The target is a bAvd-like domain-containing protein from Halanaerobium, and the sequence used here may represent one domain of it. The site is a helical surface on which hydrophobic patches lie among charged side chains. The binder is an antibody Fv. All structures are modelled, and every statement about binding is a prediction drawn from those models rather than a measurement.

Target sequence: MVWFFPIVDNFPKYEKFVLCTQIKNSILDISKIIIEANKTRGSKVRFLHRVDVRLEQLRMLIRFAHERHYLNHSKYENVSKKVDEIGRMLGGWIKSCD

Starting design: VH: EVQLLESGGGLVQPGGSLRLSCAASGFTFDYYLMGWVRQAPGKGLEWVSSIRAFSGTTYYADSVKGRFTISRDNSKNTLYLQMNSLRAEDTAVYYCAKGGSFLNPHDGYYWGQGTLVTVSS VL: DIQMTQSPSSLSASVGDRVTITCRASQYVFLYLNWYQQKPGKAPKLLIYSADSLQSGVPSRFSGSGSGTDFTLTISSLQPEDFATYYCQQFYSYPLTFGQGTKVEIK

Predicted structure:
Amino acid sequence: MVWFFPIVDNFPKYEKFVLCTQIKNSILDISKIIIEANKTRGSKVRFLHRVDVRLEQLRMLIRFAHERHYLNHSKYENVSKKVDEIGRMLGGWIKSCD
Amino acid sequence: EVQLLESGGGLVQPGGSLRLSCAASGFTFDYYLMGWVRQAPGKGLEWVSSIRAFSGTTYYADSVKGRFTISRDNSKNTLYLQMNSLRAEDTAVYYCAKGGSFLNPHDGYYWGQGTLVTVSS
Amino acid sequence: DIQMTQSPSSLSASVGDRVTITCRASQYVFLYLNWYQQKPGKAPKLLIYSADSLQSGVPSRFSGSGSGTDFTLTISSLQPEDFATYYCQQFYSYPLTFGQGTKVEIK
């Protein structure tokens, strides 16, 4: 009983590490999809579907990290603005390819 | 230019059903969040339902859950709202609304002209 | 659910006046706040998205500001064509919600 408490008390640190890893992986995955799409001739529709999934996951993870207080208010806003800016840039890129 | 043309409104008795359609043109329909917003006569705006691009995830206002079904047919560039078990309080102008792309899903709406649904004995 | 409260509910102002409409969210909505103009018998028209971004084709006398819970729409010099009802709308979380509207009447 007593020896479980240190493990349970460390759950917030472990959760923070897992969330940080998932956020970084989502950003990397979006970058990889963009690189693959740039090297592929033809329709980019399948890459757009994958980008949609990764962006939704990224927005969800950032919001969850903010709710758990792993991102302070200022960091959450800065990251969210950058994600929105990435959306604008990708939108322009998609229009230029069509 | 973006165009949204609603149809299917009309007079229906309580408990009845209607299906609204919204024909879209002037943009790549598949990429955009679509929705329905209604306005009762002389009242404010009320969000009814949304459907995401690609995933097709749907969202409903509590006032319509279980009675209304939003759907889209990307091959026809058409948004639908199936309205069942209609009540007097569903009387409103129903607007088709184009939201932001999947890349920026929180952007504001572009609106159709609306179609009137009247639920009355 | 996030409730959106606009102030005032109605106002009267003269051509050339500076008009300010406020919108308060009951919960944090970041910058995902939109402003619409609706004239009688017409569909709403987007003015401002993402709190402060002016929609293409909208006159520069319209501006938006705010973040989080408190937002403002400003008309710097009211024109006769600005007679309308104005709505704010949060797009942060479902269910999406609108303010109750602000009717602007020109004296």

Heavy-chain and light-chain residues carry the prefixes H: and L:, and unprefixed residues belong to the target. Numbering runs sequentially along each chain instead of following an antibody scheme. At the start, the heavy chain covers the area around L48, D52, G87 and R88, while the light chain meets R63, H66 and the stretch from H73 to D84. Each candidate is compared with the working design, the best found up to that point.

The first candidate combines H:L103->I in CDR-H3 with L:Y28->F in CDR-L1, and its predicted affinity is far lower. The leucine ordinarily rests against G87 and L90, while the tyrosine lies on H66, H73 and Y76 and hydrogen-bonds to E77. Isoleucine branches closer to the backbone, and phenylalanine lacks the bonding hydroxyl. Either could matter, but no reliable pose emerges to distinguish them.

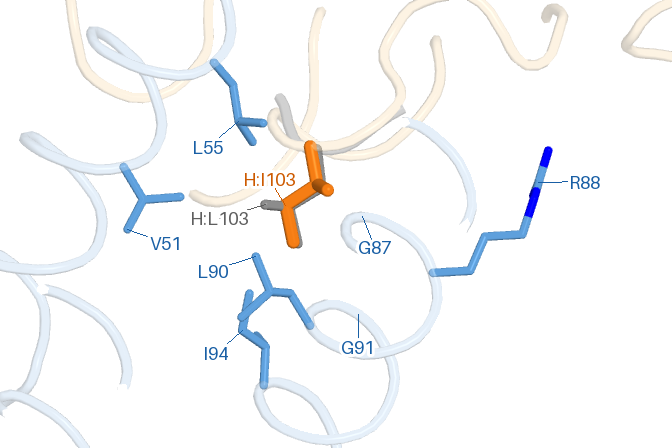
H:L103->I near G87, L90 and I94, with the old side chain gray, the new one orange and target residues blue, as in all the close-ups. The close-ups each come from a single predicted structure, whose polar contacts are dashed; some don't hold up in repeat predictions, and the text doesn't count them.

With L:F30->I in CDR-L1, the candidate outperforms the starting design in silico. The phenylalanine lay against E77, S80 and K81, whereas the isoleucine touches Y76. A smaller aliphatic group may fit more comfortably than a ring beside this largely polar patch. The replacement enters the working design.

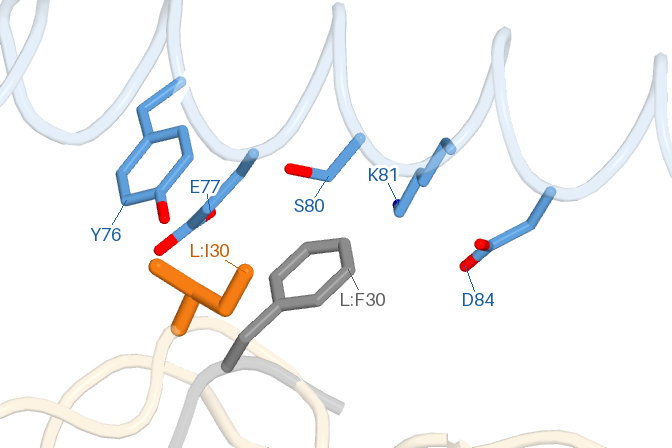
L:F30->I beside Y76, E77, S80 and K81.

Next comes H:D107->W in CDR-H3, for which predicted affinity falls sharply. The aspartate forms a salt bridge with R88, and the bulky, neutral tryptophan yields no dependable model of the complex. As the only change, it accounts for the decline, though lost charge and added size are both plausible causes.

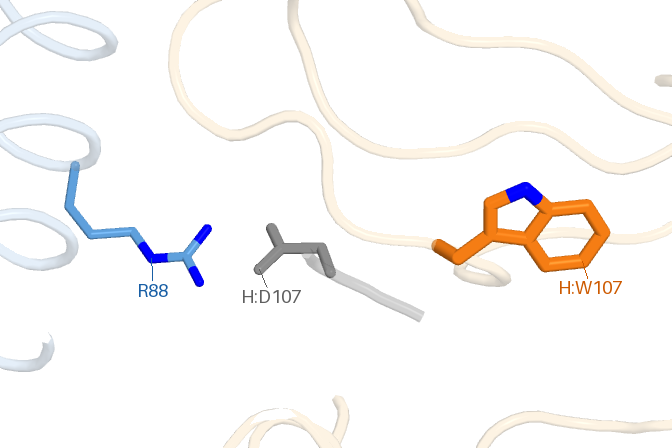
H:D107->W and R88, with the variant laid onto the earlier design's pose.

A candidate carrying L:L31->N in CDR-L1 and L:Y92->R in CDR-L3 underperforms in silico. The leucine's packing on E77 and K81 gives way to faint asparagine contacts with K81 and D84. The arginine stays against R63 and Y76 and gains a salt bridge to E67, but loses the tyrosine's hydrogen bonds to R63 and Y76. Elsewhere, CDR-H2 gains backbone hydrogen bonds to D52 and H:P105 leaves R59. The new polar interactions apparently fail to repay the losses.

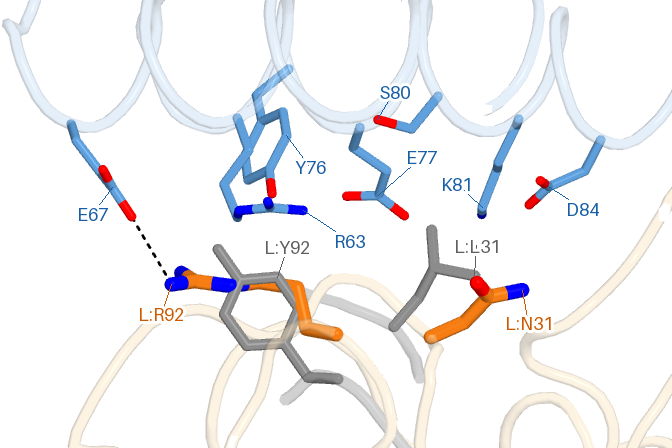
L:Y92->R and L:L31->N among R63, E67, Y76, E77 and K81.

When H:H106->E and H:D107->Q are made together in CDR-H3, predicted affinity is much lower. The histidine only grazed R59, but the glutamate brings a negative charge close to D84. The neutral glutamine gives up the salt bridge and hardly reaches R88, and H:N104 also loses its packing on that arginine. Moving the loop's acid by one position thus appears to exchange attraction for repulsion.

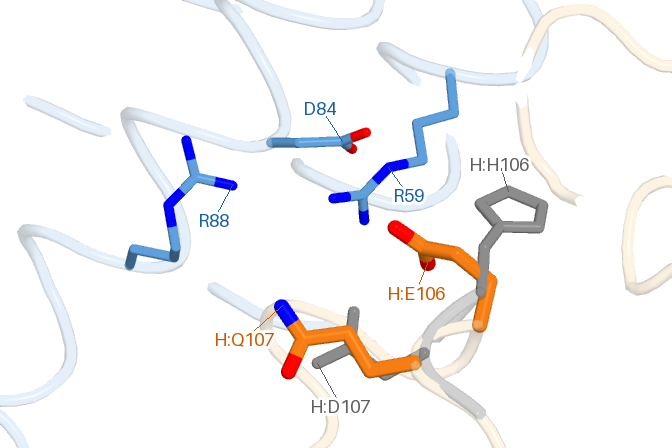
H:H106->E and H:D107->Q with R59, D84 and R88.

The CDR-H3 pair H:L103->Q and H:N104->I underperforms by a wide margin in silico. Glutamine retains neither the leucine's packing on G87 and L90 nor its backbone hydrogen bond to R59. The asparagine had lain against G87 and R88 and bonded to the backbone of D84, which an isoleucine side chain cannot do; it settles on R59 instead. The H:D107 salt bridge also disappears while new contacts form with L90, I94 and D98, suggesting that the binder has shifted.

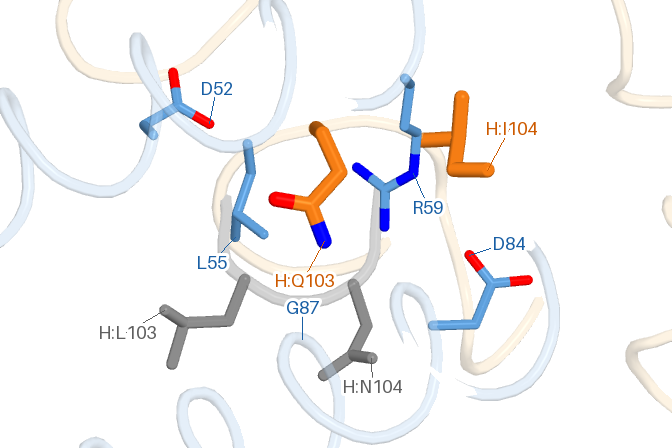
H:L103->Q and H:N104->I near R59, D84 and G87, with the old binder laid onto the new pose.

For H:F54->N in CDR-H2 together with L:L31->T, the predicted loss of affinity is large. The phenylalanine spanned L48, H49 and D52, but asparagine reaches only H49. Threonine keeps the leucine's contact with E77 and loses K81. Both replacements remove hydrophobic surface, which probably contributes, although their shares cannot be separated.

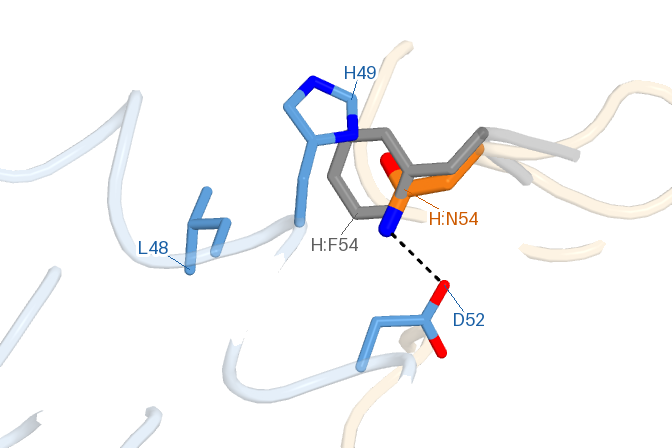
H:F54->N beside L48, H49 and D52.

Combining H:A53->Y in CDR-H2 with L:Y32->N in CDR-L1 leaves predicted affinity about the same. The new tyrosine packs on D52, which the alanine scarcely reached, while the shorter asparagine loses the old tyrosine's packing and hydrogen bond at D84. The gain may offset the loss, or both may be minor. Neither replacement is kept.

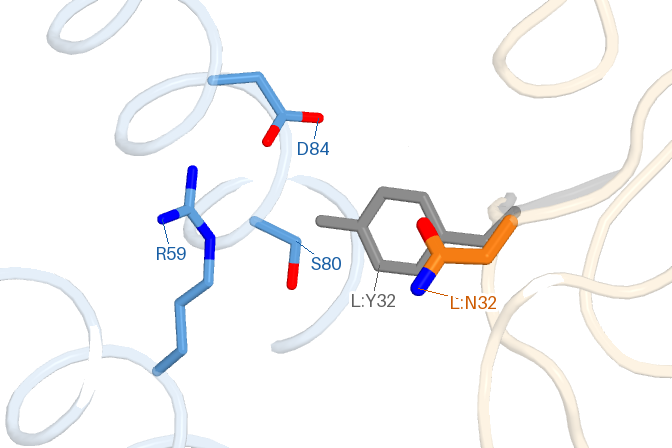
L:Y32->N near R59, S80 and D84.

The candidate with H:T57->Y in CDR-H2 and H:N104->F performs far worse in silico. The threonine had no stable contact to lose, whereas the asparagine bonded to the backbone of D84. A phenyl ring cannot make that bond and may crowd G87 and R88, but the pose is too uncertain to confirm this or to exclude an effect of the tyrosine.

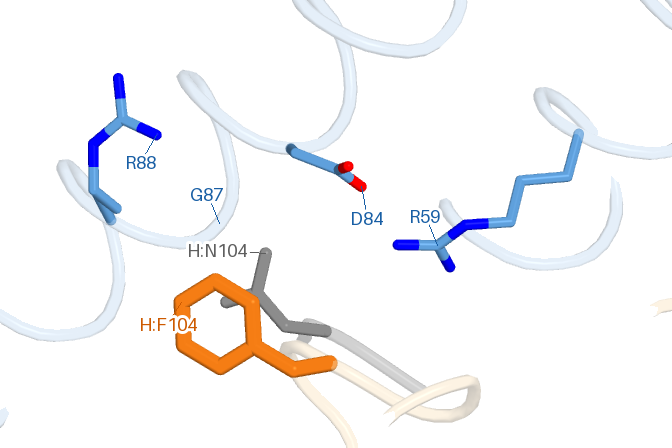
H:N104->F near R59, D84, G87 and R88.

With H:F102->L in CDR-H3 and L:Y49->M in the framework, predicted affinity is lower. The phenylalanine covered L48, V51 and D52; leucine keeps L48 and touches G91, while neighbouring H:L103 picks up D52 and L55. Methionine loses the tyrosine's marginal contact with R88. The ring at H:F102 may fill its hydrophobic patch better, though it is not tested alone.

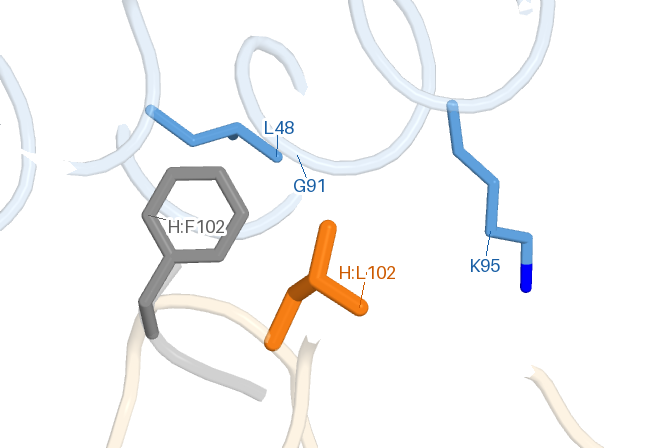
H:F102->L near L48, G91 and K95, with the old binder laid onto the new pose.

Pairing H:N104->E with L:Y92->Q brings a steep drop in predicted affinity. Glutamate lacks the amide donor that can bond to the backbone of D84 and would put a negative charge near that acid. Glutamine removes the tyrosine that bonded to R63 and Y76. With no trustworthy pose for the candidate, both explanations remain chemical inferences.

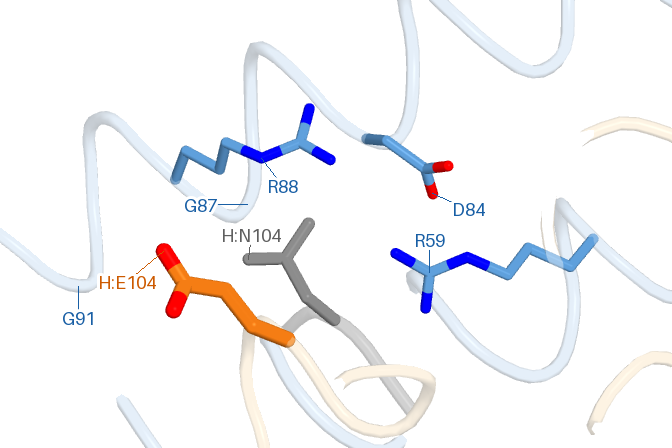
H:N104->E near R59, D84, G87 and R88.

The CDR-L1 replacements L:I30->S and L:L31->I together give higher predicted affinity. Serine only brushes Y76, E77 and S80, where its predecessor packed on Y76, and the new isoleucine preserves the leucine's contacts with E77 and K81. Nearby, L:Y32 gains packing on S80 and L:S93 gains a hydrogen bond to R63, although L:Y92 loses its bond to Y76. A less bulky loop may let its neighbours settle more favorably, but neither replacement can be credited alone. Both join the working design.

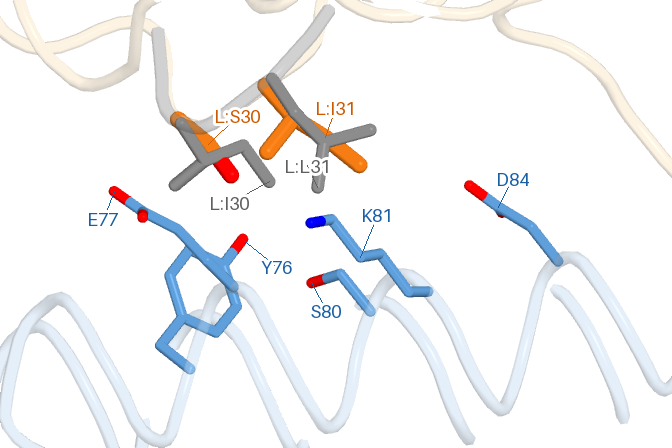
L:L31->I and L:I30->S facing Y76, E77, S80 and K81.

Made alone on this background, L:Y92->R underperforms in silico. The backbone hydrogen bond to R63 survives, but the tyrosine's additional bond to R63 and its packing on Y76 are lost, and L:Y32 no longer packs on D84. The arginine also places its positive charge close to that of R63. Both arginine candidates are consistent with a neutral aromatic residue suiting this position better.

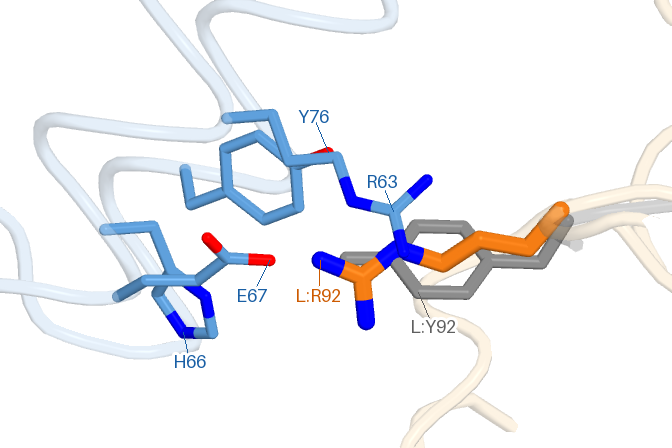
L:Y92->R among R63, H66, E67 and Y76.

With H:N104->A and H:D107->E, predicted affinity declines substantially. Alanine loses the asparagine's hydrogen bonds to the backbone of D84 and R88 and its packing on G87 and R88. Glutamate maintains the salt bridge to R88 and packs against it, so that charge pair is not sufficient. The missing asparagine is the likelier cause, although the longer acid could also disturb the loop.

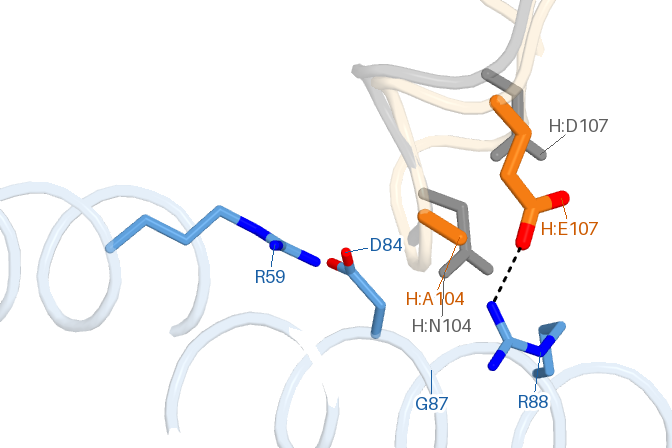
H:N104->A and H:D107->E with R59, D84, G87 and R88.

The candidate bearing L:Y28->L and L:I31->D falls far behind in silico. Leucine lacks both the ring that lay across H66, H73 and Y76 and the hydroxyl that bonded to E77. Aspartate substitutes a charge for the isoleucine's packing on E77 and K81, and might be repelled by the glutamate. No credible pose is obtained to test either idea.

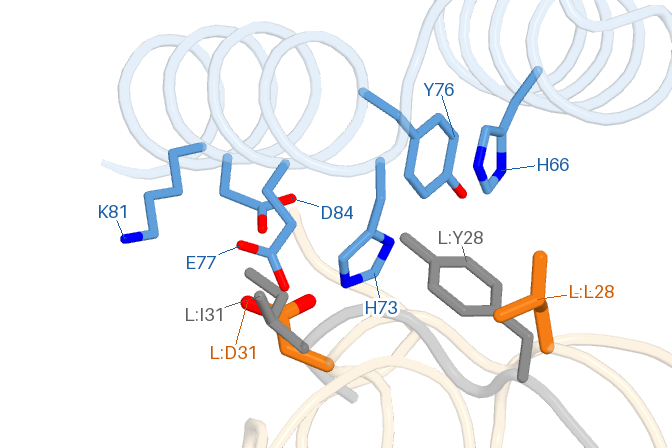
L:Y28->L and L:I31->D near H66, H73, Y76, E77 and K81.

The best design overall therefore differs from the start by L:F30->S, reached through isoleucine, and L:L31->I. Its predicted affinity is higher than that of the starting design, and its interface is modelled with moderate confidence.

Final design: VH: EVQLLESGGGLVQPGGSLRLSCAASGFTFDYYLMGWVRQAPGKGLEWVSSIRAFSGTTYYADSVKGRFTISRDNSKNTLYLQMNSLRAEDTAVYYCAKGGSFLNPHDGYYWGQGTLVTVSS VL: DIQMTQSPSSLSASVGDRVTITCRASQYVSIYLNWYQQKPGKAPKLLIYSADSLQSGVPSRFSGSGSGTDFTLTISSLQPEDFATYYCQQFYSYPLTFGQGTKVEIK

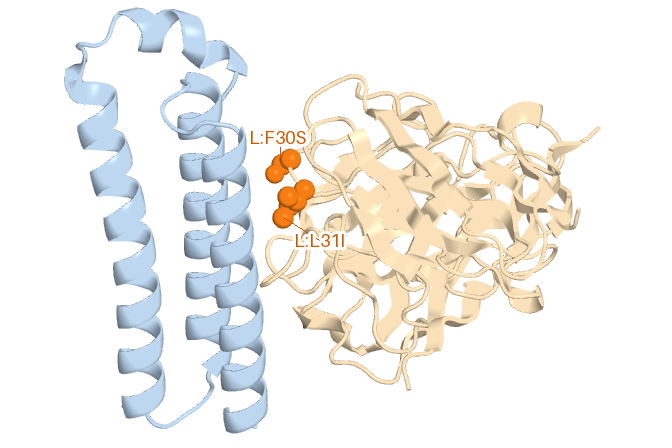
The final complex, with the target pale blue, the binder pale orange and side chains that differ from the start shown as orange spheres.

Against this target, the predictions favor a heavy chain with aromatic rings at H:F54 and H:F102 over the L48 patch, a leucine at H:L103 against G87 and L90, and a small amide at H:N104 bonding to the backbone of D84 and R88. Charges are best matched, with H:D107 facing R88 and H:R52 facing D52 and E56. In the light chain, they favor tyrosines at L:Y28, across H66, H73, Y76 and E77, and at L:Y92, against R63 and Y76, along with a small residue at L:S30 and an aliphatic one at L:I31. The evidence is most direct for L:S30's position, H:D107 and L:Y92, each changed alone at some stage; the other preferences rest on paired replacements or modelled contacts. They disfavor bulky neutral substitutes for H:D107, an added acid beside D84, a positive charge beside R63, and polar replacements of the hydrophobic residues that cover L48, L90 and K81.